Designing a minibinder against CheW

The starting design is a 93-residue helical minibinder that lays its second helix across strands, loops and a short helical stretch of the chemotaxis protein CheW from Spirochaetota. All structures and binding outcomes here come from computation, and none has been measured.

Target: MAEDSQFQLVTFRLGEELYGVNIMDVKEIVKLQTIRAIPNAPYYMVGILNLRSEIIPIIDLHRRFHIGTENGDVELDELESGFIILNIQGTKIGIIIDKVSRVVTVNQSDVQEPPQMMGGIGSEYISGVVREEDSYLIILNTQKLFESKELQKIIEIQ

Starting binder: NKELKKLEKELKEMKKEFKKQLKKLEKEYYKVEKELKEVKEELKKDDDEDLKKKVKKLKRELNDLEMEIILFQIKAQKKLHAQKQKIEEAENQ

Predicted structure:
Amino acid sequence: MAEDSQFQLVTFRLGEELYGVNIMDVKEIVKLQTIRAIPNAPYYMVGILNLRSEIIPIIDLHRRFHIGTENGDVELDELESGFIILNIQGTKIGIIIDKVSRVVTVNQSDVQEPPQMMGGIGSEYISGVVREEDSYLIILNTQKLFESKELQKIIEIQ
Amino acid sequence: NKELKKLEKELKEMKKEFKKQLKKLEKEYYKVEKELKEVKEELKKDDDEDLKKKVKKLKRELNDLEMEIILFQIKAQKKLHAQKQKIEEAENQ
Repeated sequence: MAEDSQFQLVTFRLGEELYGVNIMDVKEIVKLQTIRAIPNAPYYMVGILNLRSEIIPIIDLHRRFHIGTENGDVELDELESGFIILNIQGTKIGIIIDKVSRVVTVNQSDVQEPPQMMGGIGSEYISGVVREEDSYLIILNTQKLFESKELQKIIEIQ
Repeated sequence: NKELKKLEKELKEMKKEFKKQLKKLEKEYYKVEKELKEVKEELKKDDDEDLKKKVKKLKRELNDLEMEIILFQIKAQKKLHAQKQKIEEAENQ
């Protein structure tokens, strides 16, 4: 049915681009807060967050995908920035977001295949795009953001 | 059948209740957003330290409301999904 082909995205900004993840993959959104750096972590891992006695690795997708940082580090805003806690293959992973946005309902029929070059991110990490008036909403493939071996290394470092 | 109709009625009632609560949160967000816009206009006319503090406080309130709205939507969508799974199971039995 048409209703069964709708889904919701939690949307956010990474740099100038708007991204979304399937709402069913989101455990939680939290305000920006202090995280503890971990020695010898992968370059895209900022550290860990202790959230209600649970240790959650925090990942910087700008580093993971080499997004928009040619002239320096991305500036985070205490009032707008935060973490989205995702469930990836049974593992809780937090990602840093530049700006929290709103939940969007999407029809599957409106999802298009990404152009070959979409924000510098390889198409294997993008499940689709939705046309906005003068830009695109980039839908991340949450379950493919990290390979299983990569996730194992992230979990074991804590 | 009787079980399927009950589950579908519950789904419809859940959707109505979630929509009502979401509208309530959005109205609160809009009220704070309007107040922020008004204080920003006052700040343009009079560079007042108290107005700067109020802008910062209202921005914090908007962020808190936005996060509350998103967290509510996450919870609501997961509950709706679970109910839809029950309906699918009943249809297949």

At one end of the interface, binder Lys59, Arg60 and Asn63 surround target Leu79, in an acidic loop. Further along, binder Met67, Ile70 and Ile74 cover a hydrophobic patch around target Ile29, and binder Lys78 reaches target Met24 and Val26. Substitutions are always in the binder, and each variant is compared with the best design so far, called the reference.

What do Asn63Lys, Glu66Met and Met67Gly do together? Asn63 hydrogen-bonds to the backbone of target Leu79, Glu66 grazes target Val100 to Arg102, and Met67 lies against target Ile29, Val30 and Lys31. The combination is predicted to be severely damaging. Lys63 and Met66 add contacts, but Gly67 holds nothing, and binder Asp64 loses its salt bridge to target Lys31. Glycine, which removes a side chain and weakens helices, is a plausible culprit.

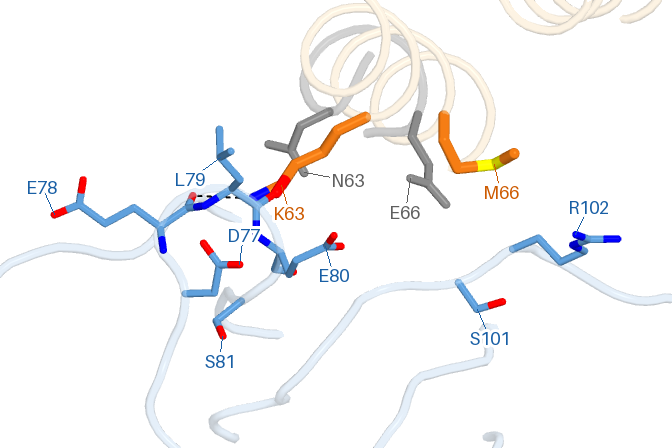
Asn63Lys and Glu66Met near target Leu79 and Arg102, with old side chains gray, new ones orange and target residues blue. Each close-up shows one of several predicted models, with close polar atoms joined by dashes; the text follows the consensus of the predictions, so the two can differ.

How do Gln73Tyr and Gln77Met fare? Gln73 touches target Val103, and Gln77 touches target Gln8 and Ile23. Heavy damage is predicted. Those contacts survive and Tyr73 also reaches target Ile23, so the contacts do not explain the loss.

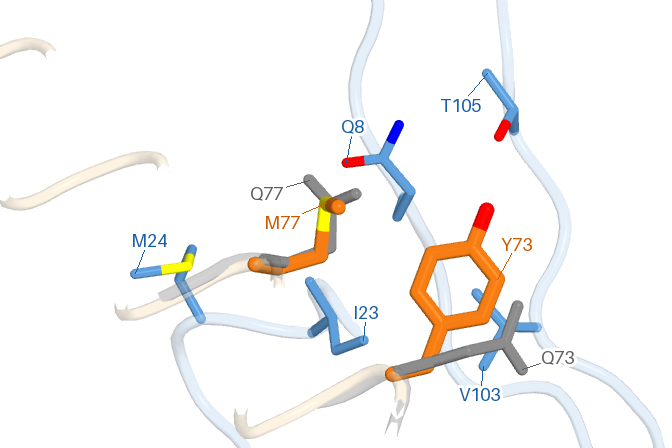
Gln73Tyr and Gln77Met beside target Gln8, Ile23 and Val103.

What about Ile69Glu, Gln73Asp and Lys78Gln? Ile69 rests on target Arg102 and Gln73 on target Val103, while Lys78 touches target Met24 and hydrogen-bonds to the Val26 backbone. This set is predicted to be very damaging. Gln78 keeps those contacts, but Glu69 has no lasting partner and binder Ile70 leaves target Ile29 and Val103. New negative charges may be unwelcome beside this hydrophobic patch.

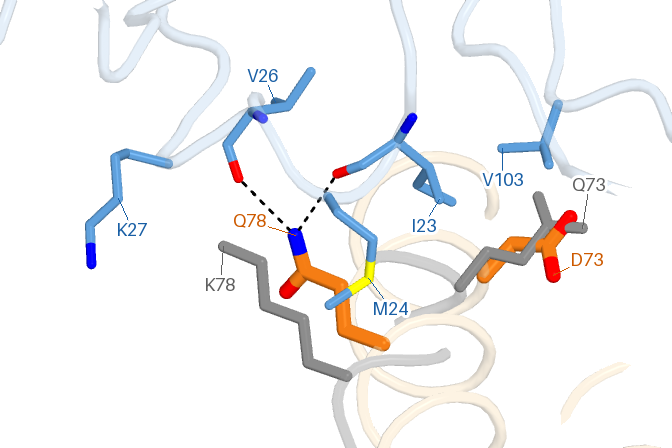
Gln73Asp and Lys78Gln with target Met24, Val26 and Val103.

What happens with Lys59Arg and Glu66Met? Lys59 leans on target Leu79, and Glu66 only brushes the strand from target Val100 to Arg102. The pair is predicted to be advantageous and becomes the reference. Arg59 keeps Leu79 and forms salt bridges with target Asp77 and Glu80, while Met66 settles against target Ser101 and Arg102. Charge pairing and added packing may both contribute.

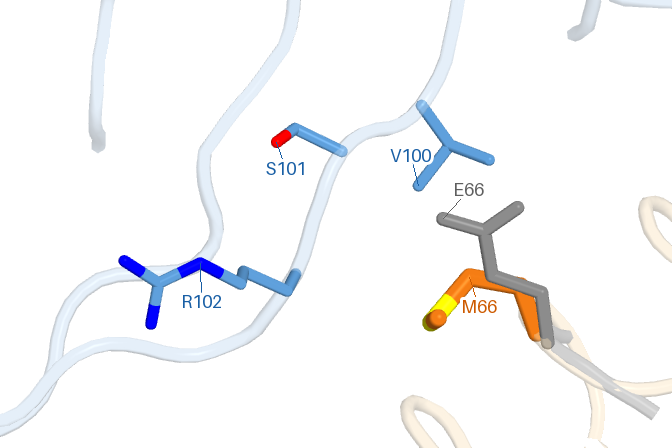
Glu66Met against target Val100, Ser101 and Arg102.

Do Lys56Arg and Lys57Arg matter? Lys56 touches target Leu79, and Lys57 has no stable partner. They are predicted to be tolerated, without a gain, so the reference stays. Arg56 only skims Leu79 and Arg57 remains free, as might be expected of conservative changes at the rim.

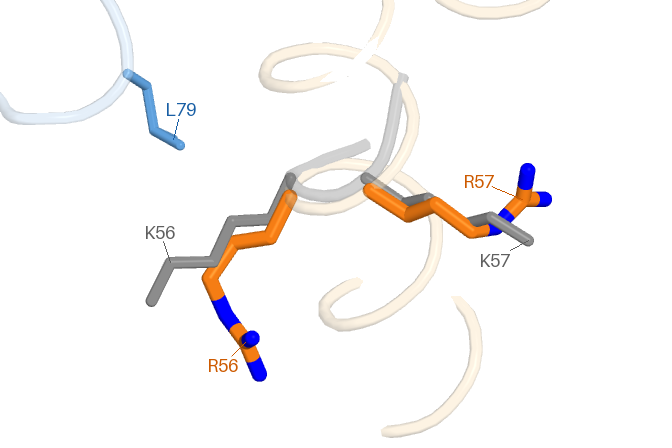
Lys56Arg and Lys57Arg near target Leu79.

How does Asn63Lys fare alongside Gln73Ile? Asn63 contacts target Leu79 and bonds to its backbone, while Gln73 meets target Val103. The prediction is severely damaging. The model cannot place this variant reliably, so no contacts can be read and neither substitution can be singled out.

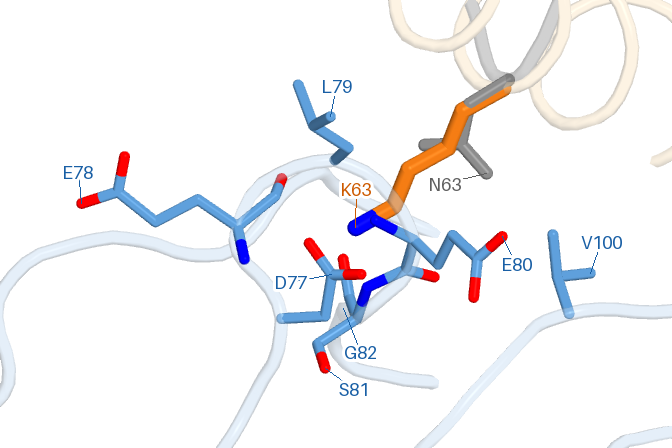
Asn63Lys near target Glu78, Leu79 and Glu80, with the variant overlaid on the reference pose.

What follows from Arg60Gln, Ile74Leu and Lys78His? Arg60 touches target Leu79, Ile74 touches target Ile23 and Val26, and Lys78 holds target Met24 and Val26. The trio is predicted to be damaging. All these contacts persist, but Leu74 now touches target Glu28 and binder Leu71 no longer does. A small shift in packing may be responsible.

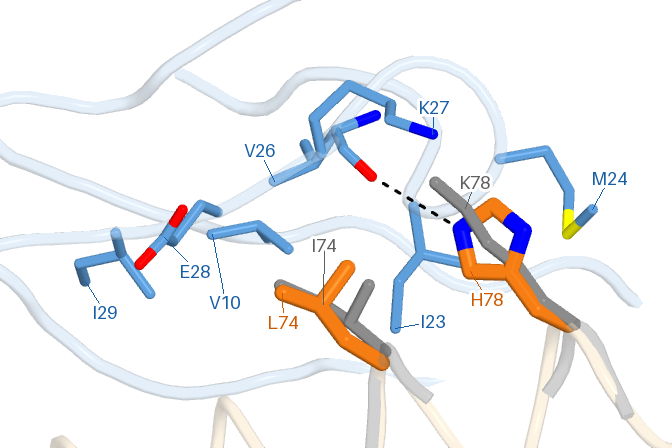
Ile74Leu and Lys78His among target Ile23, Met24, Val26 and Glu28.

What is the effect of Arg59Gln with Met67Gln? Arg59 pairs with target Asp77 and Glu80, and Met67 spans target Ile29 to Lys31. A damaging effect is predicted. Gln59 loses the salt bridges and hardly reaches target Leu79, while Gln67 retains only Ile29. Lost charge and reduced hydrophobic cover probably both count.

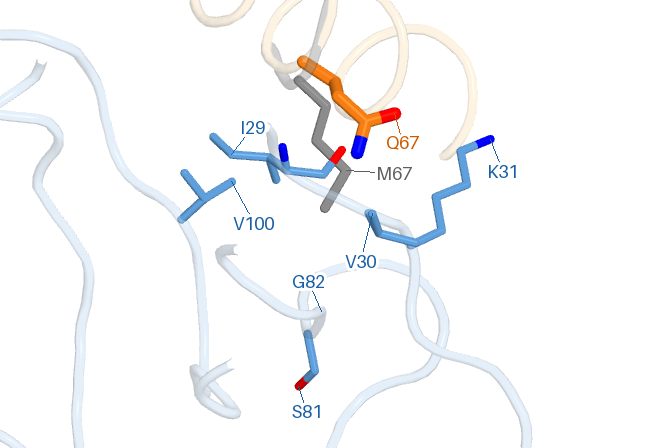
Met67Gln beside target Ile29, Val30 and Lys31.

And Gln73Ile with Lys78Ala? Gln73 sits against target Val103, and Lys78 contacts target Met24 and the Val26 backbone. These are predicted to be strongly damaging. Ile73 gains target Ile23, but Ala78 is too short to maintain any contact. Losing that anchor may matter, although every variant altering Gln73 also fares badly.

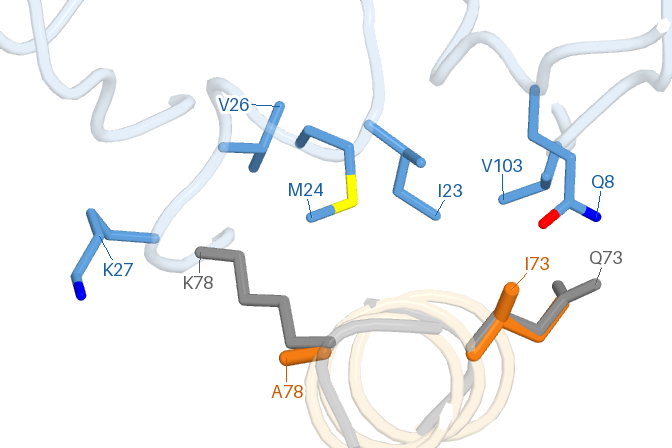
Gln73Ile and Lys78Ala near target Ile23, Met24, Val26 and Val103.

What comes of Lys56Arg, Asn63Leu and Met67Ile? Lys56 and Asn63 touch target Leu79, the latter with a backbone hydrogen bond, and Met67 covers target Ile29 to Lys31. This variant is predicted to be advantageous and is the new reference. Leu63 gives up the hydrogen bond but nestles among target Lys31, Leu79, Glu80 and Val100. Ile67 keeps Ile29 and Lys31, and binder Leu71 gains Ile29. Better hydrophobic packing is the likely reason, since Arg56 still touches only Leu79 and brought no gain earlier.

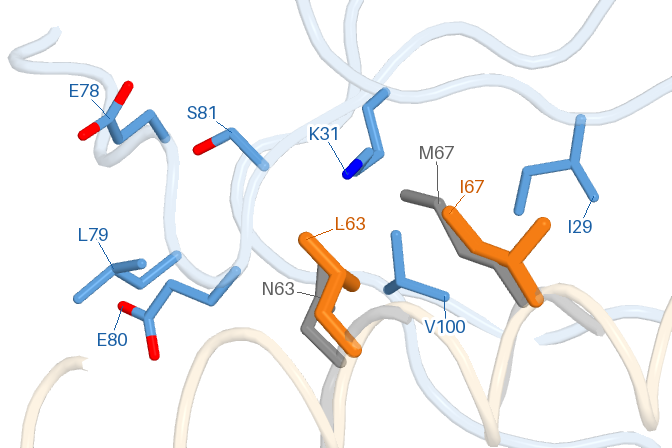
Asn63Leu and Met67Ile among target Ile29, Lys31, Leu79 and Val100.

How do Arg56Phe and Arg59Ile compare? Both arginines touch target Leu79, and Arg59 also pairs with target Asp77 and Glu80. The exchange is predicted to be damaging. Both new side chains reach Leu79, but the salt bridges vanish and binder Leu63 and Leu71 lose some packing. Hydrophobic contact apparently cannot replace the charge at position 59.

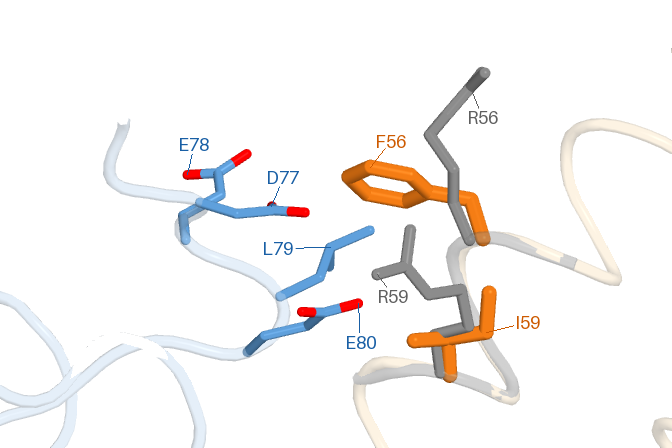
Arg56Phe and Arg59Ile along the target loop from Asp77 to Glu80.

What do Arg60Asp and Ile67Gln bring? Arg60 touches target Leu79 and forms a salt bridge with target Glu78, while Ile67 rests on target Ile29 and Lys31. They are predicted to be highly damaging. The binder shifts: Asp60 pairs with Lys31, Gln67 bonds to the Ile29 backbone, and the first helix gains contacts with target Ser101 and Arg102. These seemingly fail to repay the loss of binder Arg59's salt bridges and of binder Leu63's hold on Leu79.

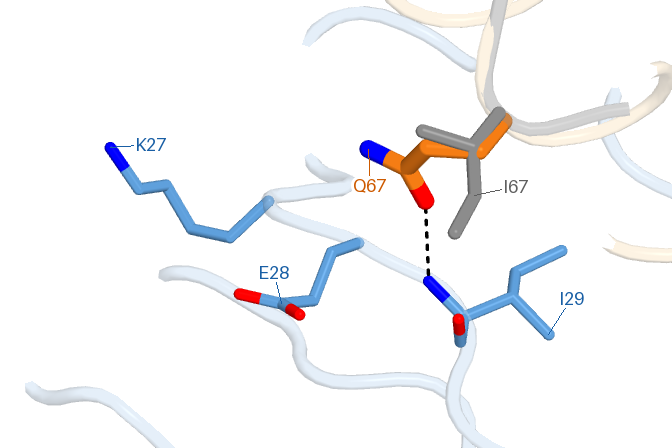
Ile67Gln near target Glu28 and Ile29, with the reference binder overlaid on the variant's pose.

What about Arg59Phe, Ile67Val and Lys78Met? Arg59 grips the target's acidic loop, Ile67 covers target Ile29 and Lys31, and Lys78 holds target Met24 and Val26. Severe damage is predicted, and no dependable pose emerges. Neither new side chain at 59 or 78 can supply the old polar bonds, which may explain it.

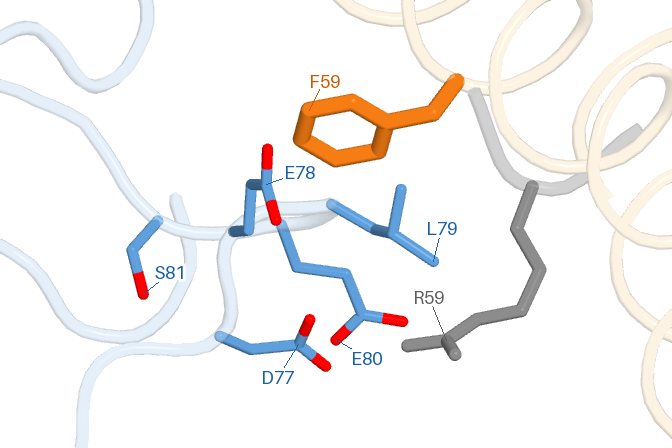
Arg59Phe beside target Asp77, Leu79 and Glu80.

What happens with Arg56Val and Arg60Glu? Both arginines contact target Leu79, and Arg60 pairs with target Glu78. The pair is predicted to be tolerated, leaving the reference in place. Val56 and Glu60 still touch Leu79, and the salt bridge to Glu78 appears dispensable.

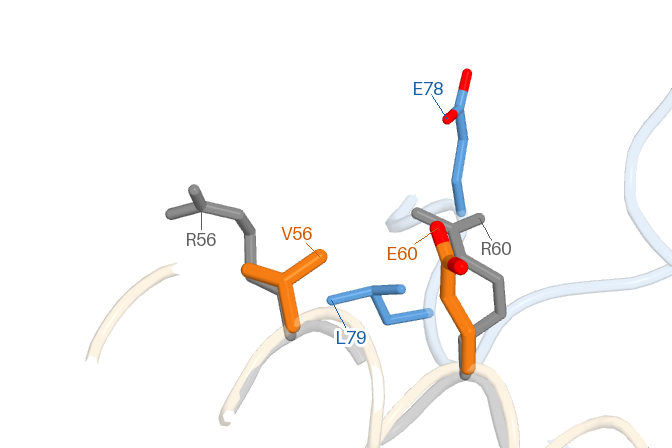
Arg56Val and Arg60Glu near target Glu78 and Leu79.

How do Arg60Asn and Ile70Ser fare? Arg60 meets target Glu78 and Leu79, and Ile70 covers target Val10, Ile29 and Val103. The prediction is that they are tolerated, with no improvement. Asn60 hydrogen-bonds to target Lys31. Ser70 makes only faint contact, but binder Ile74 takes up Val10 and Ile29, perhaps compensating.

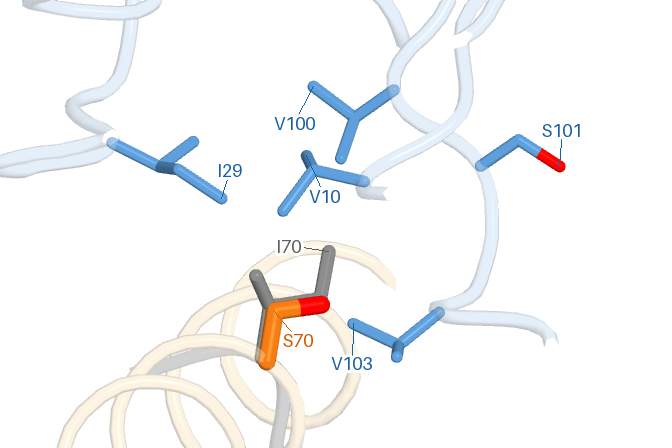
Ile70Ser facing target Val10, Ile29 and Val103.

The best design overall carries Lys56Arg, Lys59Arg, Asn63Leu, Glu66Met and Met67Ile. It has a confidently modelled interface and is predicted to be far better than the start.

Final binder: NKELKKLEKELKEMKKEFKKQLKKLEKEYYKVEKELKEVKEELKKDDDEDLKKKVRKLRRELLDLMIEIILFQIKAQKKLHAQKQKIEEAENQ

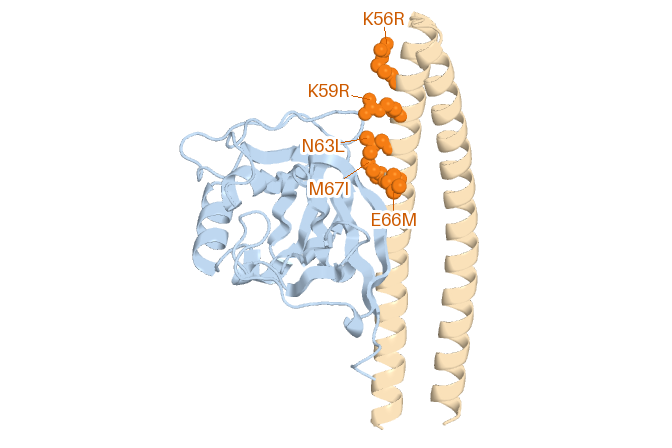
The final complex, with the target pale blue, the binder pale orange and substituted side chains as orange spheres.

For this target, the predictions favor a binder with arginine at 59 facing target Asp77 and Glu80, leucine at 63 between target Leu79 and Val100, methionine at 66 against target Ser101 and Arg102, and isoleucine at 67 on target Ile29. They also favor keeping binder Gln73, Ile74 and Lys78, while positions 56, 57, 60 and 70 allow some variation. They disfavor lysine at 63, glycine or glutamine at 67, and uncharged residues at 59 or 78. Because substitutions always came in groups, each of these preferences remains an inference.